Engineer: The target is large ribosomal subunit protein uL23 from Candidatus Collierbacteria, possibly a single domain of it.
Target sequence: MITKPVFTEKSYAATALDRFTFKVDRHATKNQIKNEVEKLYGVKVVAINTTLVKSRISRSGKTGKKTTEKGFKKAIIKLKSGQKIKLFNI
Starting binder: SRAERARRALPRAINRLFDREDRGEDVRREAYRVARRAINLLRLVARQPEVFRRYRSVFIMIFLSIRYIYAQIIPDADERYLREAERIMNRLLQ

Structure prediction before any mutation:
Amino acid sequence: MITKPVFTEKSYAATALDRFTFKVDRHATKNQIKNEVEKLYGVKVVAINTTLVKSRISRSGKTGKKTTEKGFKKAIIKLKSGQKIKLFNI
Amino acid sequence: SRAERARRALPRAINRLFDREDRGEDVRREAYRVARRAINLLRLVARQPEVFRRYRSVFIMIFLSIRYIYAQIIPDADERYLREAERIMNRLLQ
């Protein structure tokens, strides 16, 4: 699973400075997440907090059919202030 | 302003796109549309640095999402738009 940005309700608030939420592999360590984010996005990570989002069963409102939503890990990442966005491609 | 209003809708579209990708759906067409919308928003905000500063983290997340899309979903796409988005962000972050 590739680490990708996720927008939460706090993402829309003007007070969410320097903290960014990513969806990450359920089994990823903080060190693995840091390395992946820095490599993929060309940024410097100064702090990481993780939260495990549990698997759950949901139902289709139309058929009542059960589906399993896989759990995932959320990482809340603080980036170094004032850094320039590093160009990733050539 | 128009930029302030648009910054609310685009994150929902990005979340939806990435949720569909996680389910294994073919999202290439939607990814092109979302990336275009995101780059157009950055063009608009480039003319309104006060709006950028107010919602700095939102616009950074939108840009990182554009990078993800071009790297992982549409890697064969013409990168001219991505390079423009990078130039805009570097200017705004100075």
Everything here, structures and binding outcomes alike, is computed; no laboratory measurement stands behind any of it. The first round pairs two swaps, P11M/S57T. Is this variant predicted to bind the target less well than the incumbent, which for now is the starting design?

Analyst: Pro11, on the binder's first helix, rests against the target's Phe7 and Tyr12. Ser57, on its third helix, touches the target's Phe20. The prediction is no, just as well, so the incumbent stays. Met11 keeps both neighbors and adds the target's Ser11. Thr57 hydrogen-bonds to the backbone of the target's Ala16 and Asp18. Perhaps these gains are offset elsewhere, but the contacts don't settle it.

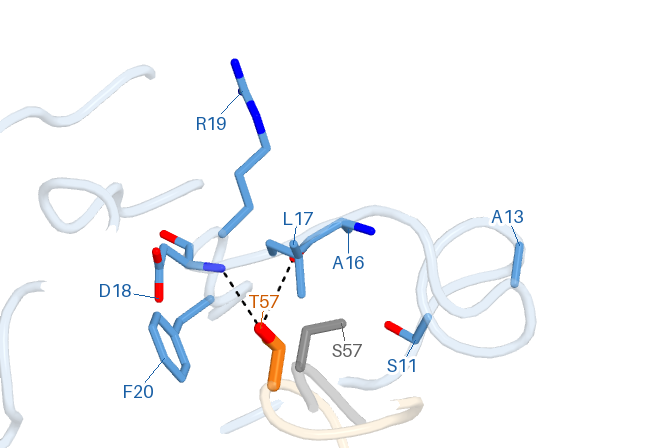
S57T beside the target's Ala16, Asp18 and Phe20, with the old side chain in gray, the new one in orange and target residues in blue. The close-ups each come from a single predicted structure, whose polar contacts are dashed; the text goes by what most predictions agree on, which may be fewer bonds.

Engineer: Next, D22W/R54F. Tighter or looser predicted binding?

Analyst: Asp22, on helix 1, forms salt bridges with the target's Lys4 and Lys23. Arg54, at the start of helix 3, only grazes the target's Ala14. Looser, by prediction, and the incumbent stays. Trp22 lies against both lysines and the target's Ile2, Val24 and Phe72, while Phe54 finds no lasting contact, and the binder settles in a different pose. A likely factor is that Trp has no negative charge to offer two lysines, though the swaps aren't separated.

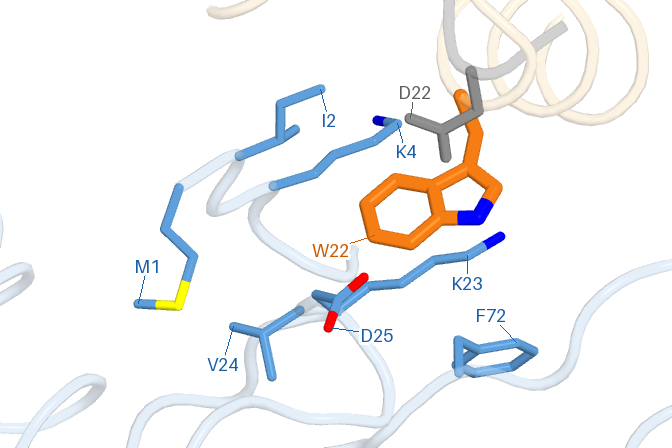
D22W with the target's Lys4, Lys23 and Phe72.

Engineer: Back on the incumbent, S57D/L64F. How is it expected to compare?

Analyst: Ser57 touches the target's Phe20, and Leu64, further along helix 3, touches the target's Tyr41. The variant probably outperforms the reference, so it becomes the incumbent. Asp57 hydrogen-bonds to the target's Thr15 and to the backbone of its Leu17 and Asp18, despite sitting near Asp18's like charge. Phe64 reaches the target's Phe20, Phe22, Tyr41, Val43 and Leu79. The bigger aromatic side chain plausibly covers more of that greasy patch, but the round can't divide credit between the two.

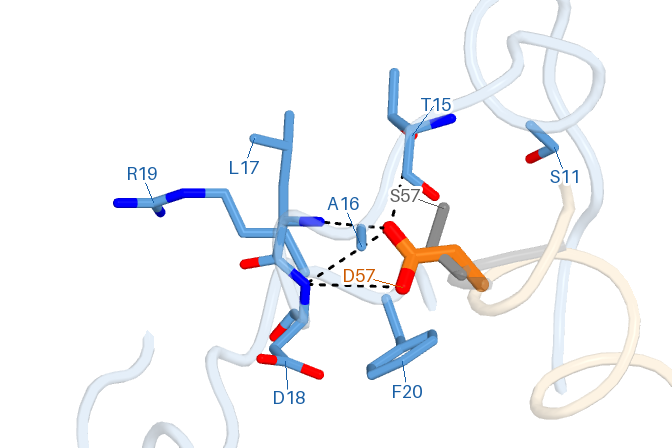
S57D with the target's Thr15, Leu17 and Asp18.

Engineer: Now F18Y/N90R. Is it predicted to be harmful or helpful to the complex?

Analyst: Phe18, on helix 1, packs against the target's Lys4. Asn90, on helix 4, lightly meets the target's Ile85 and Lys86. Harmful, according to the prediction; the incumbent stays. Tyr18 still covers Lys4, and Arg90 has only a light touch on the target's Leu87. Those direct contacts don't explain the drop. Elsewhere, Asp57 loses its hydrogen bond to the target's Thr15.

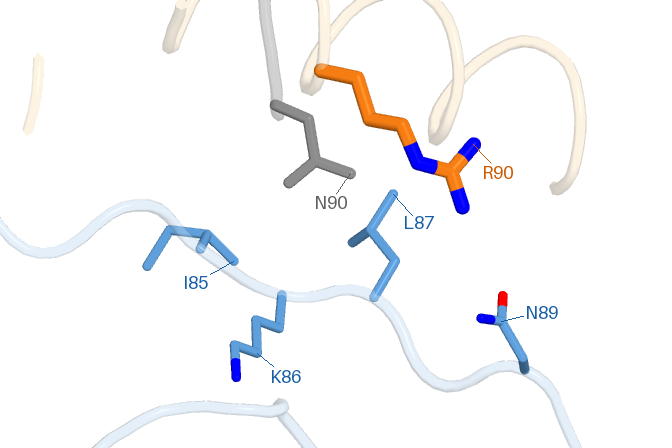
N90R near the target's Ile85, Lys86 and Leu87.

Engineer: F64N/R67Y, then. Is it predicted to bind less well than the incumbent?

Analyst: Phe64 fills the patch formed by the target's Phe20, Phe22, Tyr41, Val43 and Leu79. Arg67, one turn along, packs on the target's Tyr41 and hydrogen-bonds to the backbone of its Leu40. Yes, far less well by prediction, and the incumbent stays. Asn64 keeps Tyr41 but otherwise turns to the target's Phe88, where Tyr67 also lands, and the whole pose shifts. A small polar Asn is probably a poor filler for a greasy patch, though R67Y may share the blame.

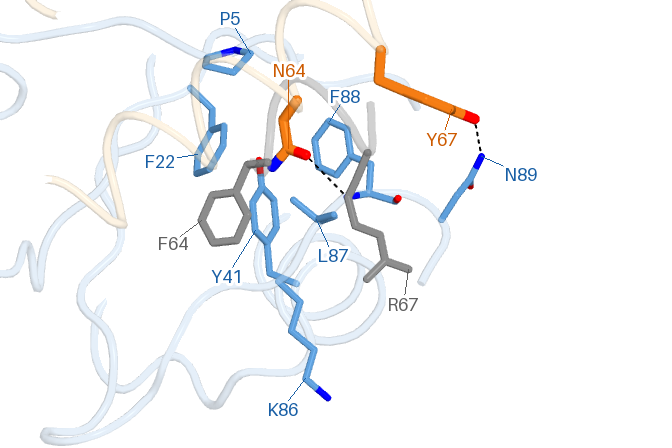
F64N/R67Y with the target's Phe22, Tyr41 and Phe88.

Engineer: Y68F/E86D. Tighter or looser, by prediction?

Analyst: Tyr68, near the end of helix 3, lies on the target's Thr3, Lys4 and Tyr41; Glu86, on helix 4, packs on the target's Leu87. Neither, really: the two designs are predicted to be about level, so the incumbent stays. Phe68 holds all three neighbors and adds the target's Ile2 and Pro5, while Asp86 stays on Leu87. The inference is that the ring at 68 matters more than its hydroxyl.

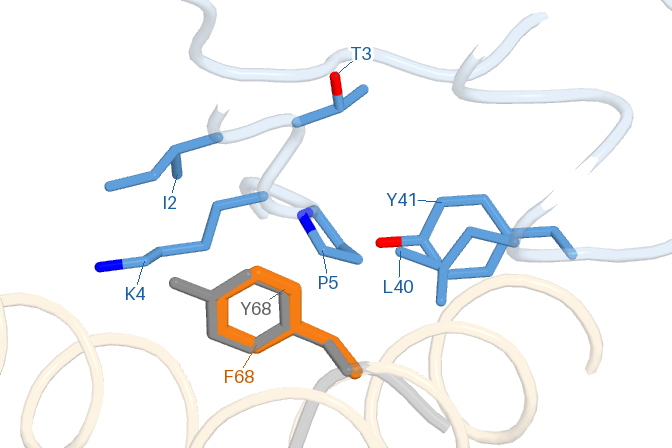
Y68F with the target's Thr3, Lys4, Pro5 and Tyr41.

Engineer: R54E/R83Y. How should it compare with the incumbent?

Analyst: Arg54 brushes the target's Ala14 and Thr15, and Arg83, on helix 4, just reaches the target's Ile90. The variant probably matches the reference, which stays in place. Glu54 makes the same light contacts, and Tyr83 packs on the target's Leu87. Since neither original side chain has a firm hold, there is probably little to lose.

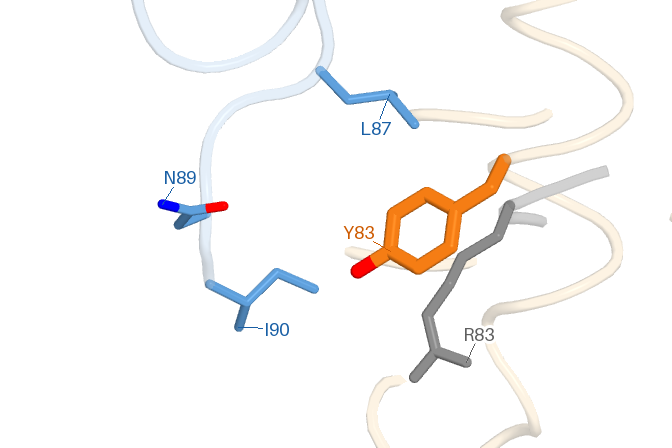
R83Y with the target's Leu87 and Ile90.

Engineer: P11S/I62T. Harmful or helpful, by prediction?

Analyst: Pro11 packs on the target's Phe7 and Tyr12, and Ile62, on helix 3, also packs on Phe7. Harmful, and by a large margin in the prediction; the incumbent stays. The model no longer settles on a trustworthy complex, so there are no new contacts to read. Both swaps put a hydroxyl where a greasy side chain met Phe7, which may be the trouble, but they can't be told apart.

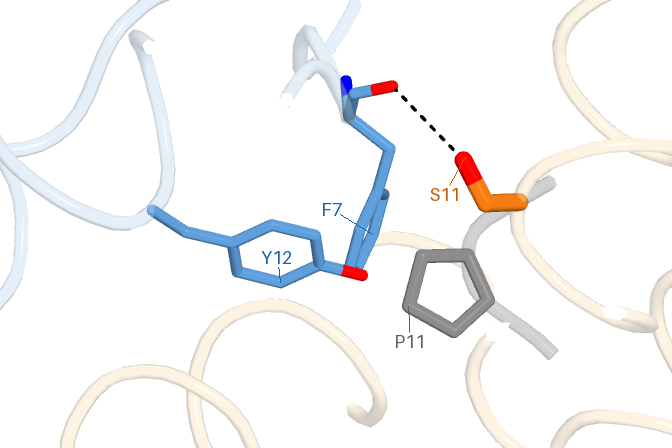
P11S with the target's Phe7 and Tyr12.

Engineer: M61Q/E86R. Is it predicted to bind less well than the incumbent?

Analyst: Met61, mid-helix 3, packs on the target's Pro5, Val6, Phe7 and Phe20; Glu86 packs on the target's Leu87. No, it is predicted to bind better, and it becomes the incumbent. Gln61 still packs on Pro5, Phe7 and Phe20, and hydrogen-bonds to the backbone of the target's Val6 and Thr21. Arg86 keeps Leu87 and hydrogen-bonds to the backbone of the target's Ile90. Plausibly, both positions gain polar bonds without giving up much packing.

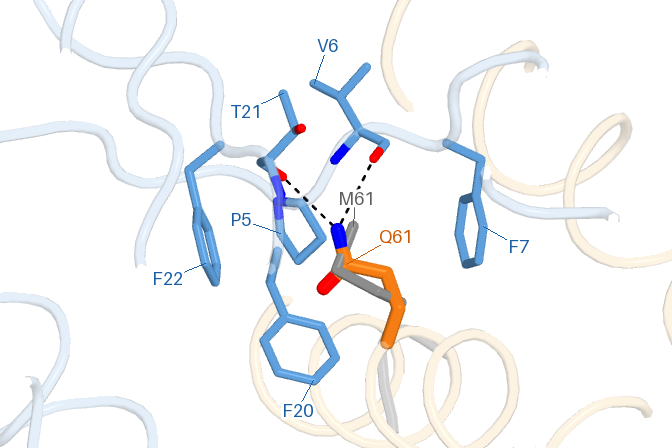
M61Q with the target's Pro5, Val6, Phe20 and Thr21.

Engineer: Q61M/F64Y puts Met back at 61. Tighter or looser predicted binding?

Analyst: Gln61 has the packing and backbone bonds just described, and Phe64 sits in its five-residue patch. Looser, by a wide margin in the prediction, so the incumbent stays. Met61 packs well, now also on the target's Tyr12, but loses the bonds to Val6 and Thr21. Tyr64 loses the target's Phe22 and Leu79. An added hydroxyl probably suits that greasy patch poorly; how much each swap costs is unresolved.

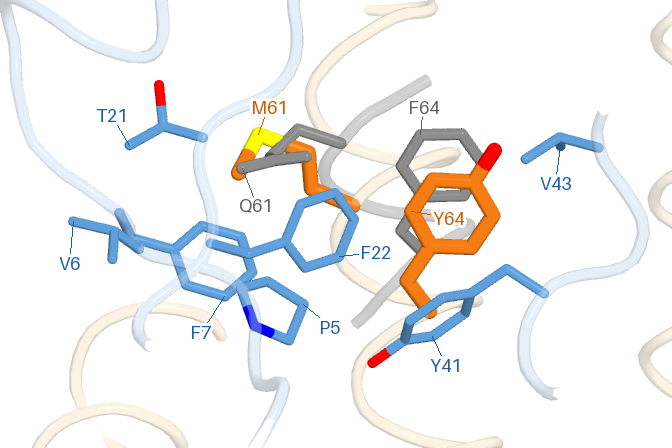
Q61M/F64Y with the target's Val6, Thr21, Phe22 and Tyr41.

Engineer: D57S/R86A. How is it expected to compare?

Analyst: Asp57 bonds to the target's Thr15 and to the backbone of its Leu17 and Asp18. Arg86 packs on the target's Leu87 and bonds to Ile90's backbone. The variant probably underperforms the reference, which stays. Ser57 keeps only the bond to Leu17's backbone, plus packing on the target's Phe20, and Ala86 touches nothing steadily. Shorter side chains presumably forfeit those contacts, with the cost shared in unknown proportion.

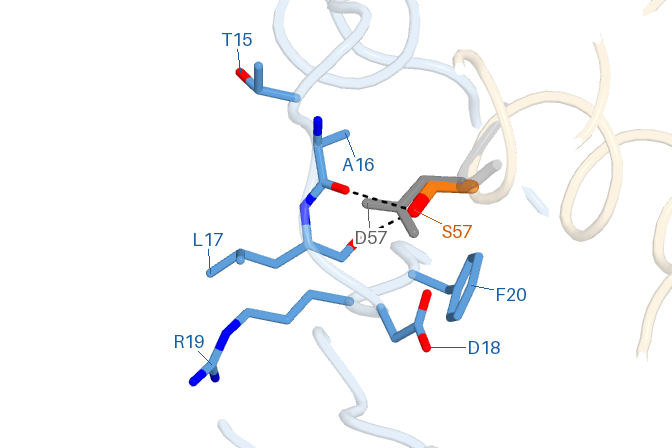
D57S with the target's Thr15, Leu17, Asp18 and Phe20.

Engineer: F64M/Y68I. Harmful or helpful, by prediction?

Analyst: Phe64 fills its patch, and Tyr68 packs on the target's Thr3, Lys4 and Pro5. Harmful, and severely so in the prediction; the incumbent stays. Met64 keeps the target's Phe20, Phe22 and Tyr41 but loses Val43 and Leu79. Ile68 leaves its three neighbors for the target's Leu40. Both swaps remove an aromatic ring, a likely common thread, though neither is tested alone.

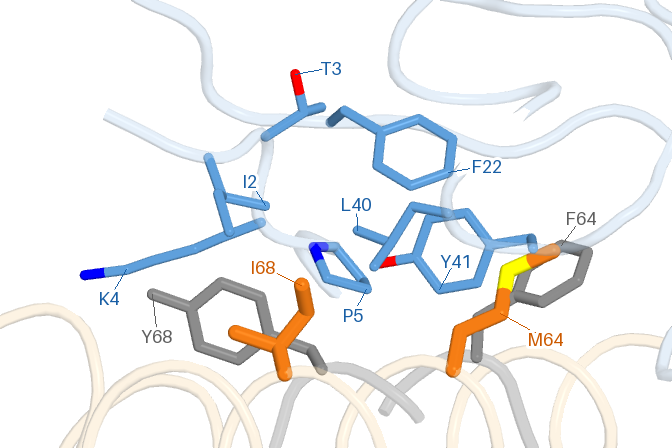
F64M/Y68I with the target's Lys4, Pro5, Phe22 and Leu40.

Engineer: Q61Y/F63Y. Is it predicted to bind less well than the incumbent?

Analyst: Gln61 combines packing with its two backbone bonds, and Phe63 packs on the target's Ile85 and Leu87. Yes, far less well by prediction, so the incumbent stays. Tyr61 keeps the target's Pro5 and Phe7 but loses Phe20 and both bonds. Tyr63 has no stable partner, and the pose shifts. Tyr's bulk at 61 and its hydroxyl at 63 are both possible causes.

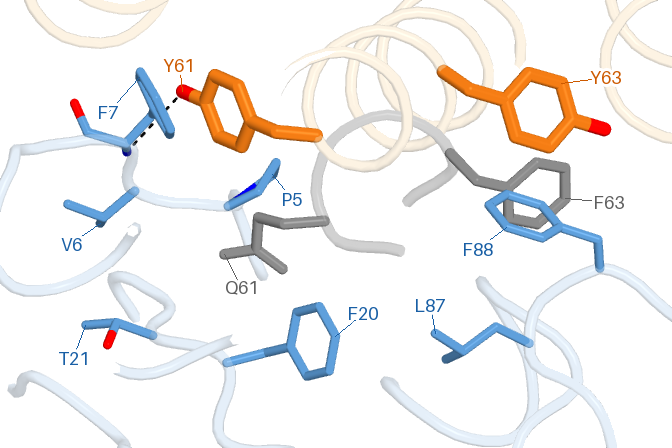
Q61Y/F63Y with the target's Pro5, Phe7, Thr21 and Leu87.

Engineer: R56L/Y68D. Tighter or looser, by prediction?

Analyst: Arg56, early in helix 3, forms a salt bridge with the target's Asp18, packs on its Ala16 and shares a backbone-to-backbone hydrogen bond with its Thr15. Tyr68 covers the target's Thr3, Lys4 and Pro5. Looser, by a large predicted margin; the incumbent stays. No reliable complex emerges, so new contacts can't be described. Leu cannot pair with Asp18, and Asp lacks Tyr's ring; either loss could contribute.

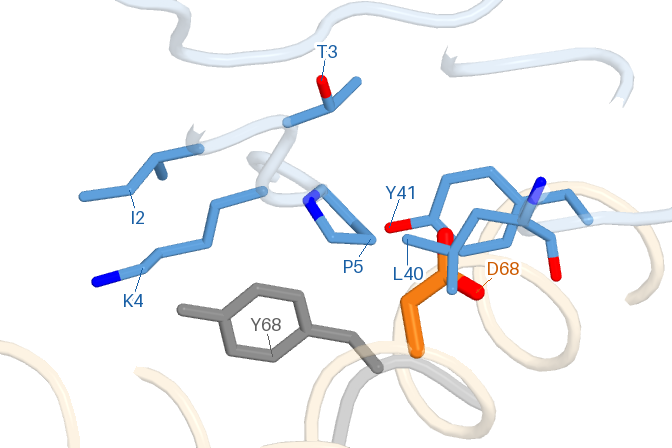
Y68D, laid onto the earlier design's pose, with the target's Thr3, Lys4 and Pro5.

Engineer: V58F/R86M. How should it compare with the incumbent?

Analyst: Val58, on helix 3, packs on the target's Phe7 and Ser11; Arg86 packs on Leu87 and bonds to Ile90's backbone. The variant probably matches the reference, which stays. Phe58 keeps Phe7 but not Ser11, and Met86 swaps its polar bond for packing on the target's Ile90. Perhaps greasy contact at 86 can stand in for the hydrogen bond.

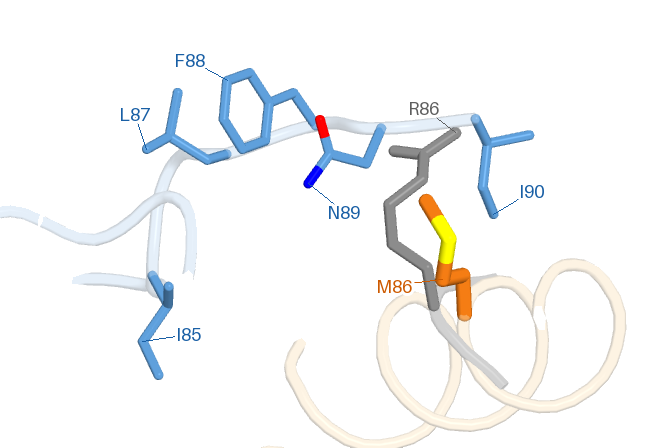
R86M with the target's Leu87 and Ile90.

Engineer: D57Q/V58I. Harmful or helpful, by prediction?

Analyst: Asp57 holds the target's Thr15 and the backbone of Leu17 and Asp18, and Val58 packs on Phe7 and Ser11. Harmful, the prediction says, and the incumbent stays. Gln57 bonds to the backbone of the target's Ala16, Asp18 and Arg19 but loses Thr15. Ile58 adds the target's Tyr12. New bonds evidently don't make up the difference; losing Thr15 may matter, but that is a tentative reading.

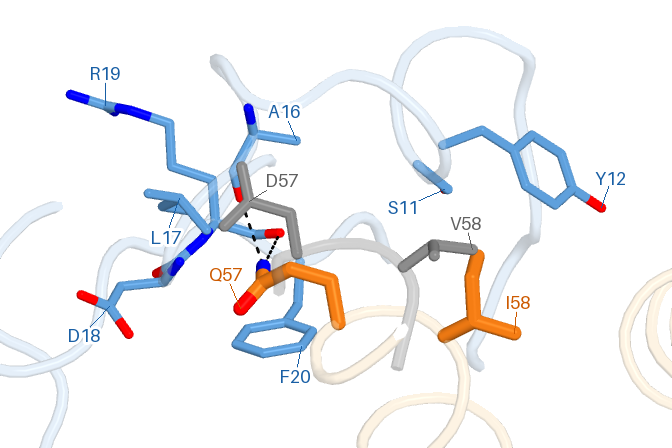
D57Q/V58I with the target's Ser11, Tyr12, Ala16 and Asp18.

Engineer: I62V/E79K. Is it predicted to bind less well than the incumbent?

Analyst: Ile62 packs on the target's Phe7, while Glu79, on helix 4, barely reaches the target's Ile90. No, it is predicted to bind better, and it becomes the incumbent. Val62 still packs on Phe7, and Lys79 still only grazes Ile90. Nearby, Arg83 now bonds to the backbone of Ile90 and Arg86 to that of Leu87. The swapped residues' own contacts don't explain the gain.

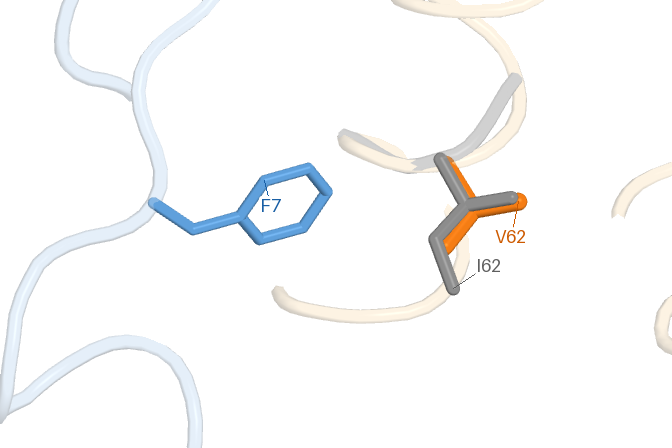
I62V with the target's Phe7.

Engineer: R8V/I14E. Tighter or looser predicted binding?

Analyst: Arg8, on helix 1, lightly touches the target's Tyr12, and Ile14 packs on the target's Phe7. Looser, by a large predicted margin, so the incumbent stays. Again the model gives no dependable complex to inspect. A charged Glu facing greasy Phe7 is a plausible cause, though R8V comes with it.

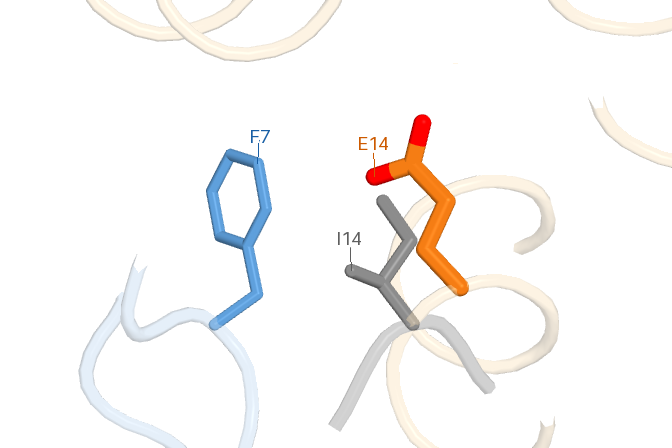
I14E with the target's Phe7.

Engineer: Which design stands at the end?

Analyst: The one carrying S57D/L64F, M61Q/E86R and I62V/E79K, predicted to be far better than the start.
Final binder: SRAERARRALPRAINRLFDREDRGEDVRREAYRVARRAINLLRLVARQPEVFRRYRDVFIQVFFSIRYIYAQIIPDADKRYLREARRIMNRLLQ

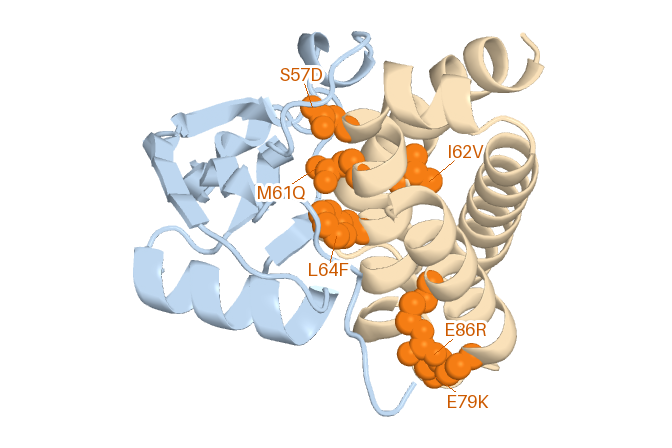
The whole final complex, with the target in pale blue, the binder in pale orange and the side chains that differ from the start as orange spheres.

Engineer: So what does this target want from a binder?

Analyst: The predictions favor a greasy core flanked by well-placed polar groups. Around the target's Phe7, keep 11, 14 and 62 greasy: Met is tolerated at 11 and Val at 62, while the pairs bringing Ser and Thr, or Glu at 14, fare badly.

At 64, Phe is the best choice seen; the designs with Leu, Asn, Tyr or Met there all rank lower, always with a second swap involved. At 68, keep an aromatic ring: Phe serves as well as Tyr, whereas the pairs with Ile or Asp fall far behind. Phe63 also looks worth keeping.

For polar positions, Asp57 suits the loop around the target's Thr15 to Asp18, and designs with Ser or Gln there rank lower. Gln61 pairs packing with backbone bonds; Met and Tyr rank lower in their pairs. Arg56 faces the target's Asp18, and Glu21 and Asp22 face its lysines, so matching those charges is sensible. Position 86 accepts Arg or Met, but Ala comes with a loss.

Avoid hydroxyls or charges against the greasy patches, and avoid trading away acids that face lysines. Most of these swaps are tested in pairs, so each lesson is a lead to test singly, not a settled rule.